Researcher: The target is a DUF2017 family protein from an Actinomycetes bacterium: MPGPFRRRKGKFTVSLGTGERELLAELCRQSRELIEDEDPSSDPSIARLFPAAYKDDPLRSLEFETNLGDSPRGGKLAAIDTLERTVESSELTEEELLTWMGAVNDFRLLLGTRIDIKEESAESDYPEGDPNHDSFQVYVYLTWLQDRMLRALGEPGVPGSVGGGR

The starting nanobody, numbered sequentially, is: QVQLQESGGGLVQAGGSLRLSCAASGTTSGIINMGWYRQAPGKEREFVATIYSDGSIDYADSVKGRFTISRDNAKNTVYLQMNSLKPEDTAVYYCAVERLLIIKTEYWGQGTQVTVSS

All structures and binding effects here are computed, not measured.

What does L101P in CDR3 do?

Modeller: The calculation strongly disfavors it. Leu101 rests against target Leu27, and its backbone hydrogen-bonds to target Arg114. With proline, which probably distorts that backbone, no reliable complex emerges.

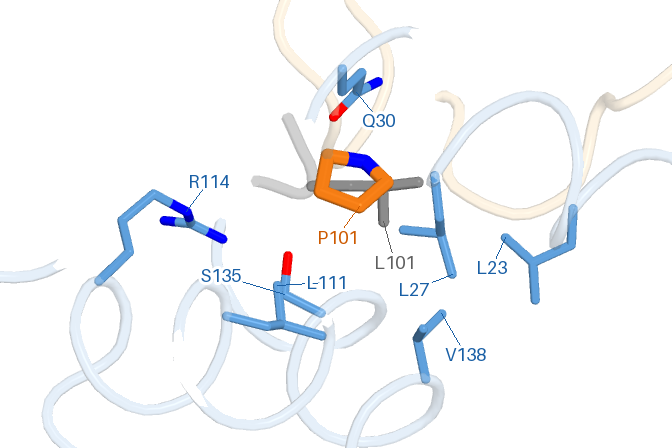
L101P overlaid on the parent pose near target Leu27 and Arg114, with the old side chain gray, the new orange and target residues blue. Here and below, any dashes link polar atoms that lie close in one sampled model; some don't hold up in repeat predictions, and the text doesn't count them.

Researcher: And G30R in CDR1?

Modeller: Also heavily disfavored. Gly30 makes a backbone hydrogen bond to target Asp134, whereas the variant cannot be placed with confidence. There may be no room for arginine.

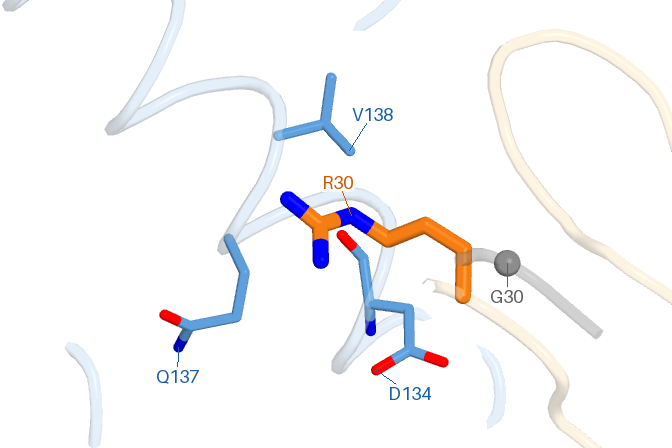
G30R beside target Asp134, Gln137 and Val138.

Researcher: What about L101V?

Modeller: It is disfavored by a wide margin, with no dependable pose. Valine is hydrophobic too, but shorter and branched nearer the backbone, so leucine's shape may matter against target Leu27.

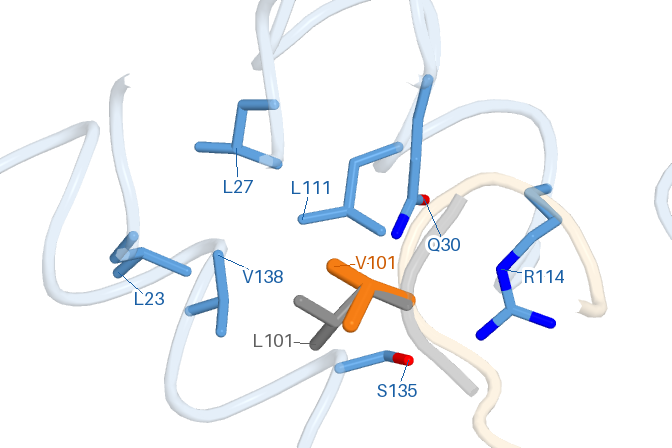
L101V near target Leu27, Leu111 and Arg114.

Researcher: How does S29M in CDR1 fare with L100Q and I102L in CDR3?

Modeller: The calculation strongly favors this variant, which becomes the parent sequence. Ser29 only grazed the target, while the longer Met29 lies against its Asp134 and Val138. Gln100 keeps leucine's contact with target Arg114 and backbone bond to Ser135. Leu102 stays against the target's hydrophobic Leu27, Leu110 and Leu111, trading Phe107 for packing against Gln30 and Ser31. A snugger fit may explain the gain, but no single swap can be credited.

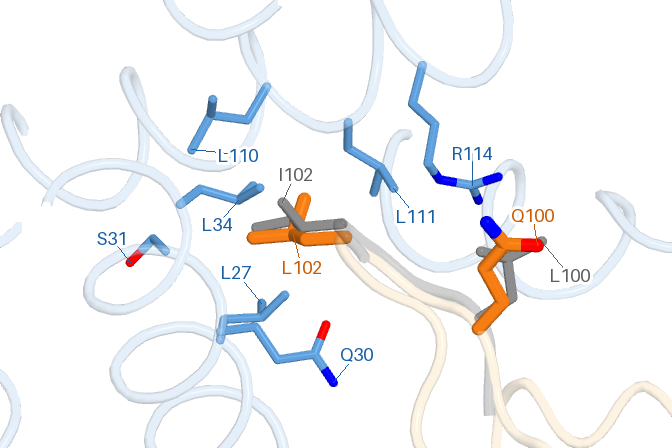
I102L and L100Q near target Leu27, Gln30, Leu110 and Arg114.

Researcher: What about S53D in CDR2 with L101A and Y107M in CDR3?

Modeller: That combination is sharply disfavored. In the parent, Ser53 and the Leu101 backbone hydrogen-bond to target Gly129 and Arg114 respectively, while Tyr107 skims target Glu26. The variant has no convincing pose. Shrinking Leu101 is a plausible cause, though not an isolated one.

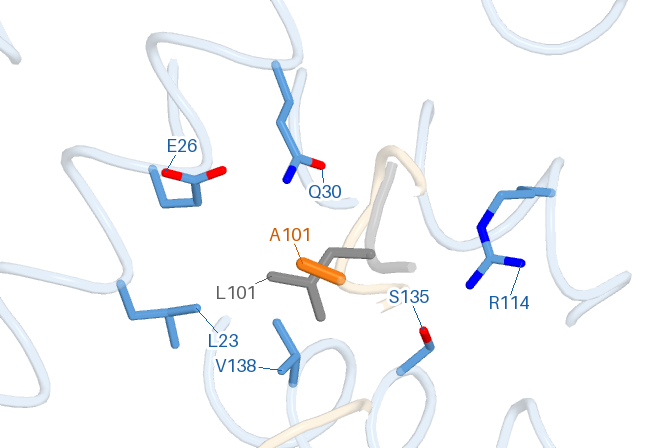
L101A overlaid on the parent pose near target Arg114, Ser135 and Val138.

Researcher: And R99P in CDR3?

Modeller: The calculation disfavors it greatly. Arg99 forms a salt bridge with target Glu26, and with proline the whole placement becomes uncertain. The ring may force an unsuitable shape on the loop.

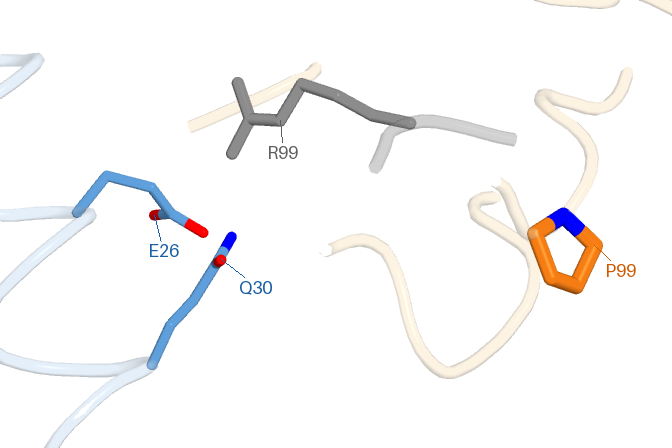
R99P overlaid on the parent pose beside target Glu26 and Gln30.

Researcher: Suppose M29R, D54K and I103K come together, one in each CDR.

Modeller: They are disfavored. Arg29 keeps target Val138 but loses Asp134, and Lys54 touches target Gly129 as aspartate did. Lys103 retains isoleucine's contacts with target Gln30 and Leu34 and forms a salt bridge with Glu33. That charge pair apparently cannot offset the combined costs.

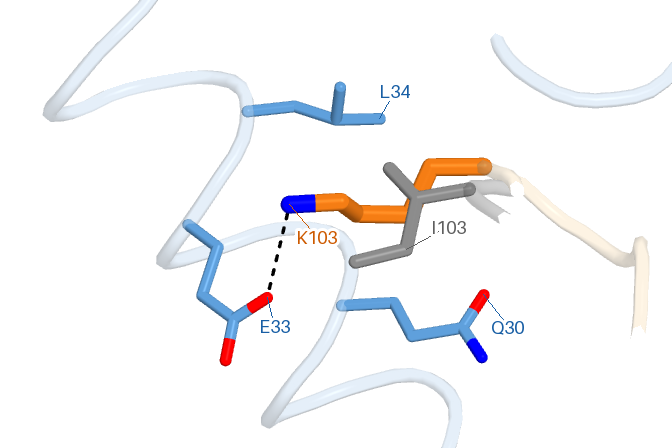
I103K beside target Gln30, Glu33 and Leu34.

Researcher: What happens with I32P in CDR1?

Modeller: It is strongly disfavored. Ile32 leans on target Pro131, while proline finds no lasting contact. Met29 also loses target Asp134, and Arg99 loses target Glu26, suggesting a disturbance that spreads across the interface.

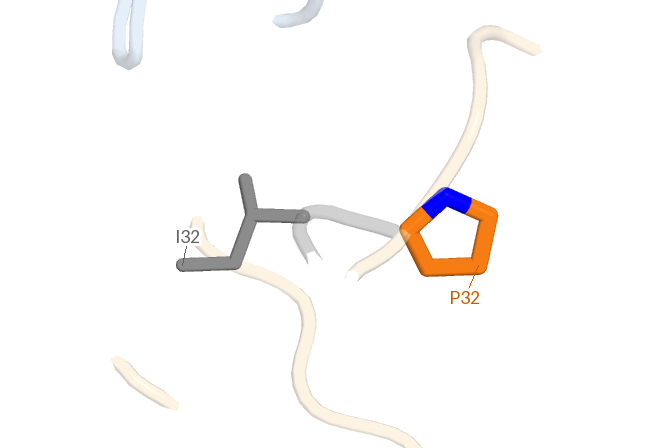
I32P with the parent overlaid on the new pose and no target residue close enough to draw.

Researcher: And R99H?

Modeller: This swap is favored by the calculation and joins the parent sequence. The salt bridge to target Glu26 disappears, and His99 merely brushes target Gln30, but binder Thr27 now meets Glu26. These contacts don't clearly explain the gain. They do suggest that proline's problem here goes beyond losing a charge.

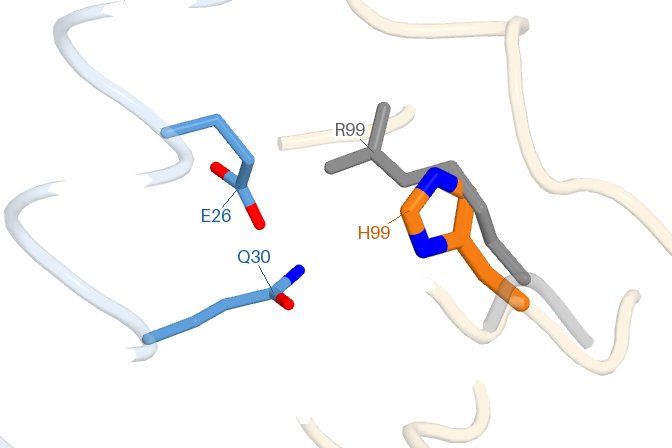
R99H near target Glu26 and Gln30.

Researcher: How does L101R do?

Modeller: The calculation heavily disfavors it. Leu101 sits against target Leu27 and Ser135 in this parent, while arginine yields no trustworthy complex. A long, charged side chain probably fits this partly hydrophobic spot poorly.

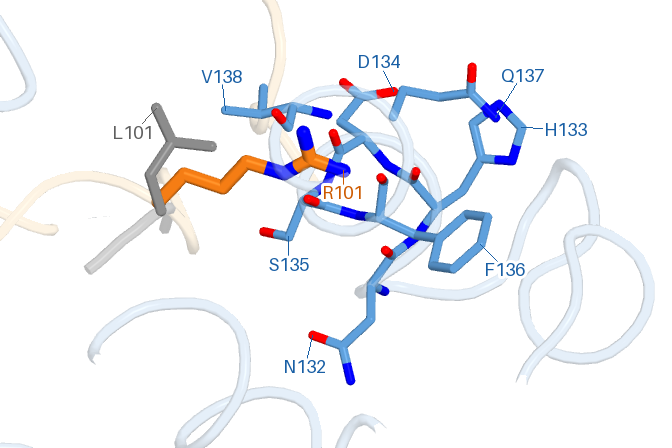
L101R overlaid on the parent pose near target Asp134, Ser135 and Val138.

Researcher: What about S53P?

Modeller: It is favored, and is carried into the parent sequence. Proline gives up serine's hydrogen bond to the backbone of target Gly129 but stays against that residue, and binder Leu101 gains contact with target Val138. Here the ring may steady a useful CDR2 shape.

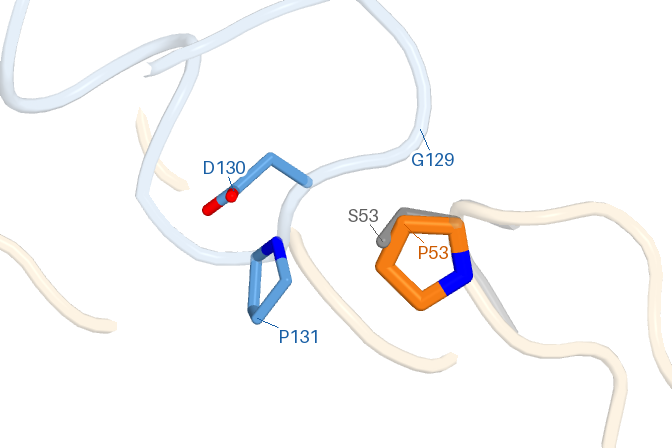
S53P beside target Gly129, Asp130 and Pro131.

Researcher: And G26A in CDR1 with L101I and Y107F?

Modeller: Together they are strongly disfavored. Ala26 loses glycine's faint touch on target Glu22. Ile101 shifts from target Leu27 to Leu111, keeping Val138 and the Arg114 bond. Phe107, lacking a hydroxyl, loses tyrosine's hydrogen bond to target Arg29. Binder Gln1 and Thr27 also lose their packing against target Arg29 and Glu26. The swaps' effects cannot be separated.

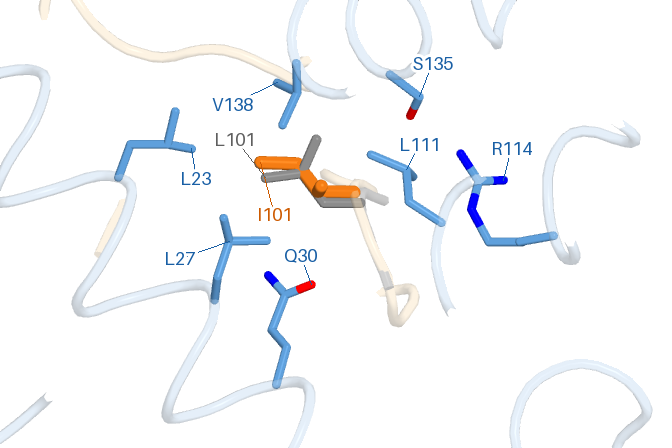
L101I near target Leu27, Leu111, Arg114 and Val138.

Researcher: What does Q100E do?

Modeller: The calculation is essentially indifferent, so Gln100 stays. Glutamate replaces the hydrogen bond to target Arg114 with a salt bridge and keeps the backbone bond to Ser135. The cost of pulling a charge from water may cancel the attraction.

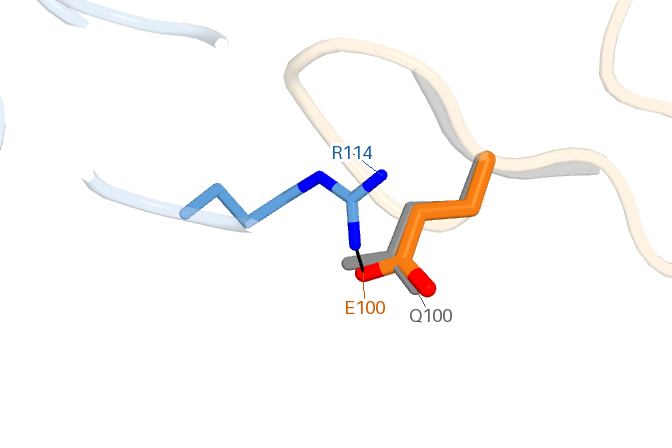
Q100E beside target Arg114.

Researcher: How about P53S, Q100G and L102I?

Modeller: That variant is disfavored by a large margin. Ser53 regains its bond to target Gly129, but Gly100 loses glutamine's hold on target Arg114 and Ser135. Ile102 keeps most of leucine's packing and adds a backbone bond to Arg114. Binder His99 and Leu101 gain bonds to target Gln30, while Ile32 loses target Pro131. Losing Gln100 may matter, but the two reversions could contribute too.

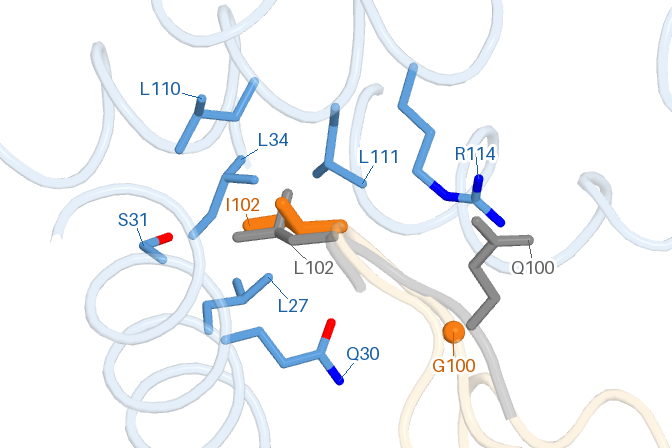
L102I and Q100G near target Leu27, Gln30, Leu110 and Arg114.

Researcher: And L102Y?

Modeller: The calculation strongly disfavors it. Leu102 nestles among target Leu27, Gln30, Ser31, Leu110 and Leu111, whereas tyrosine leaves no credible pose. Its ring is probably too bulky.

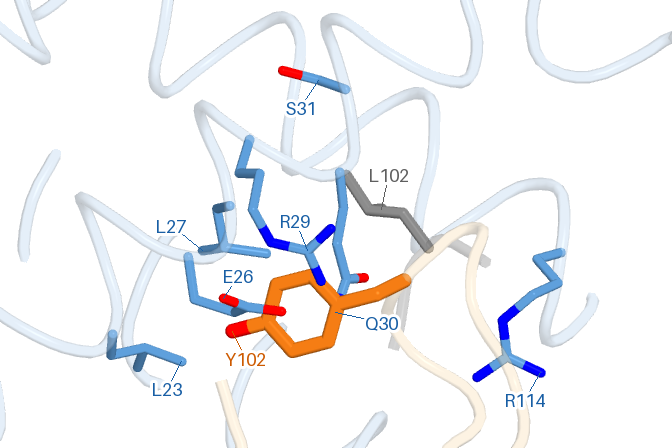
L102Y overlaid on the parent pose near target Leu27, Gln30 and Ser31.

Researcher: Which design comes out best?

Modeller: The one carrying S29M, S53P, R99H, L100Q and I102L. It is strongly favored over the start, with a confidently predicted interface: QVQLQESGGGLVQAGGSLRLSCAASGTTMGIINMGWYRQAPGKEREFVATIYPDGSIDYADSVKGRFTISRDNAKNTVYLQMNSLKPEDTAVYYCAVEHQLLIKTEYWGQGTQVTVSS

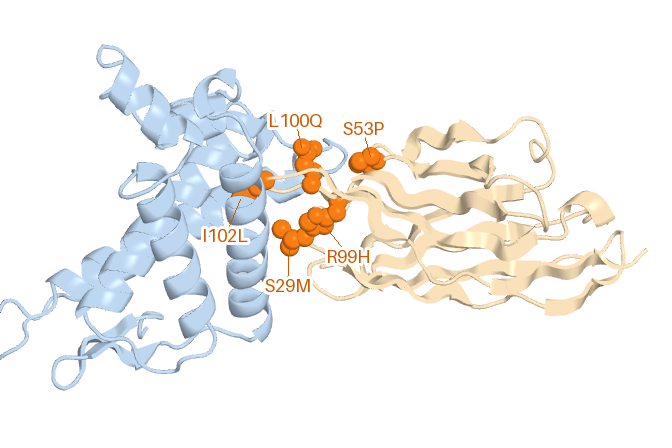
The final complex, with the target pale blue, the binder pale orange and side chains changed from the start as orange spheres.

Researcher: What does this target want from a binder?

Modeller: The predictions favor a hydrophobic CDR3 stretch against the target's helices. Binder Leu101, Leu102 and Ile103 cover target Leu27, Leu34, Leu110, Leu111 and Val138, while their backbones bond to Arg114 and Gln30. At binder position 100, glutamine or glutamate suits target Arg114 about equally.

Around that core, the favored design sets Met29 and a small Gly30 against target Asp134, a hydrophobic Ile32 against target Pro131, a rigid Pro53 against target Gly129, and a hydrogen-bonding Tyr107 against target Arg29.

The predictions argue against replacing Leu101, against arginine at binder position 30 or tyrosine at 102, and against proline at 32 or 99. Shape appears to count for more than charge pairing, since neither variant that adds a salt bridge is favored, while R99H removes one and is.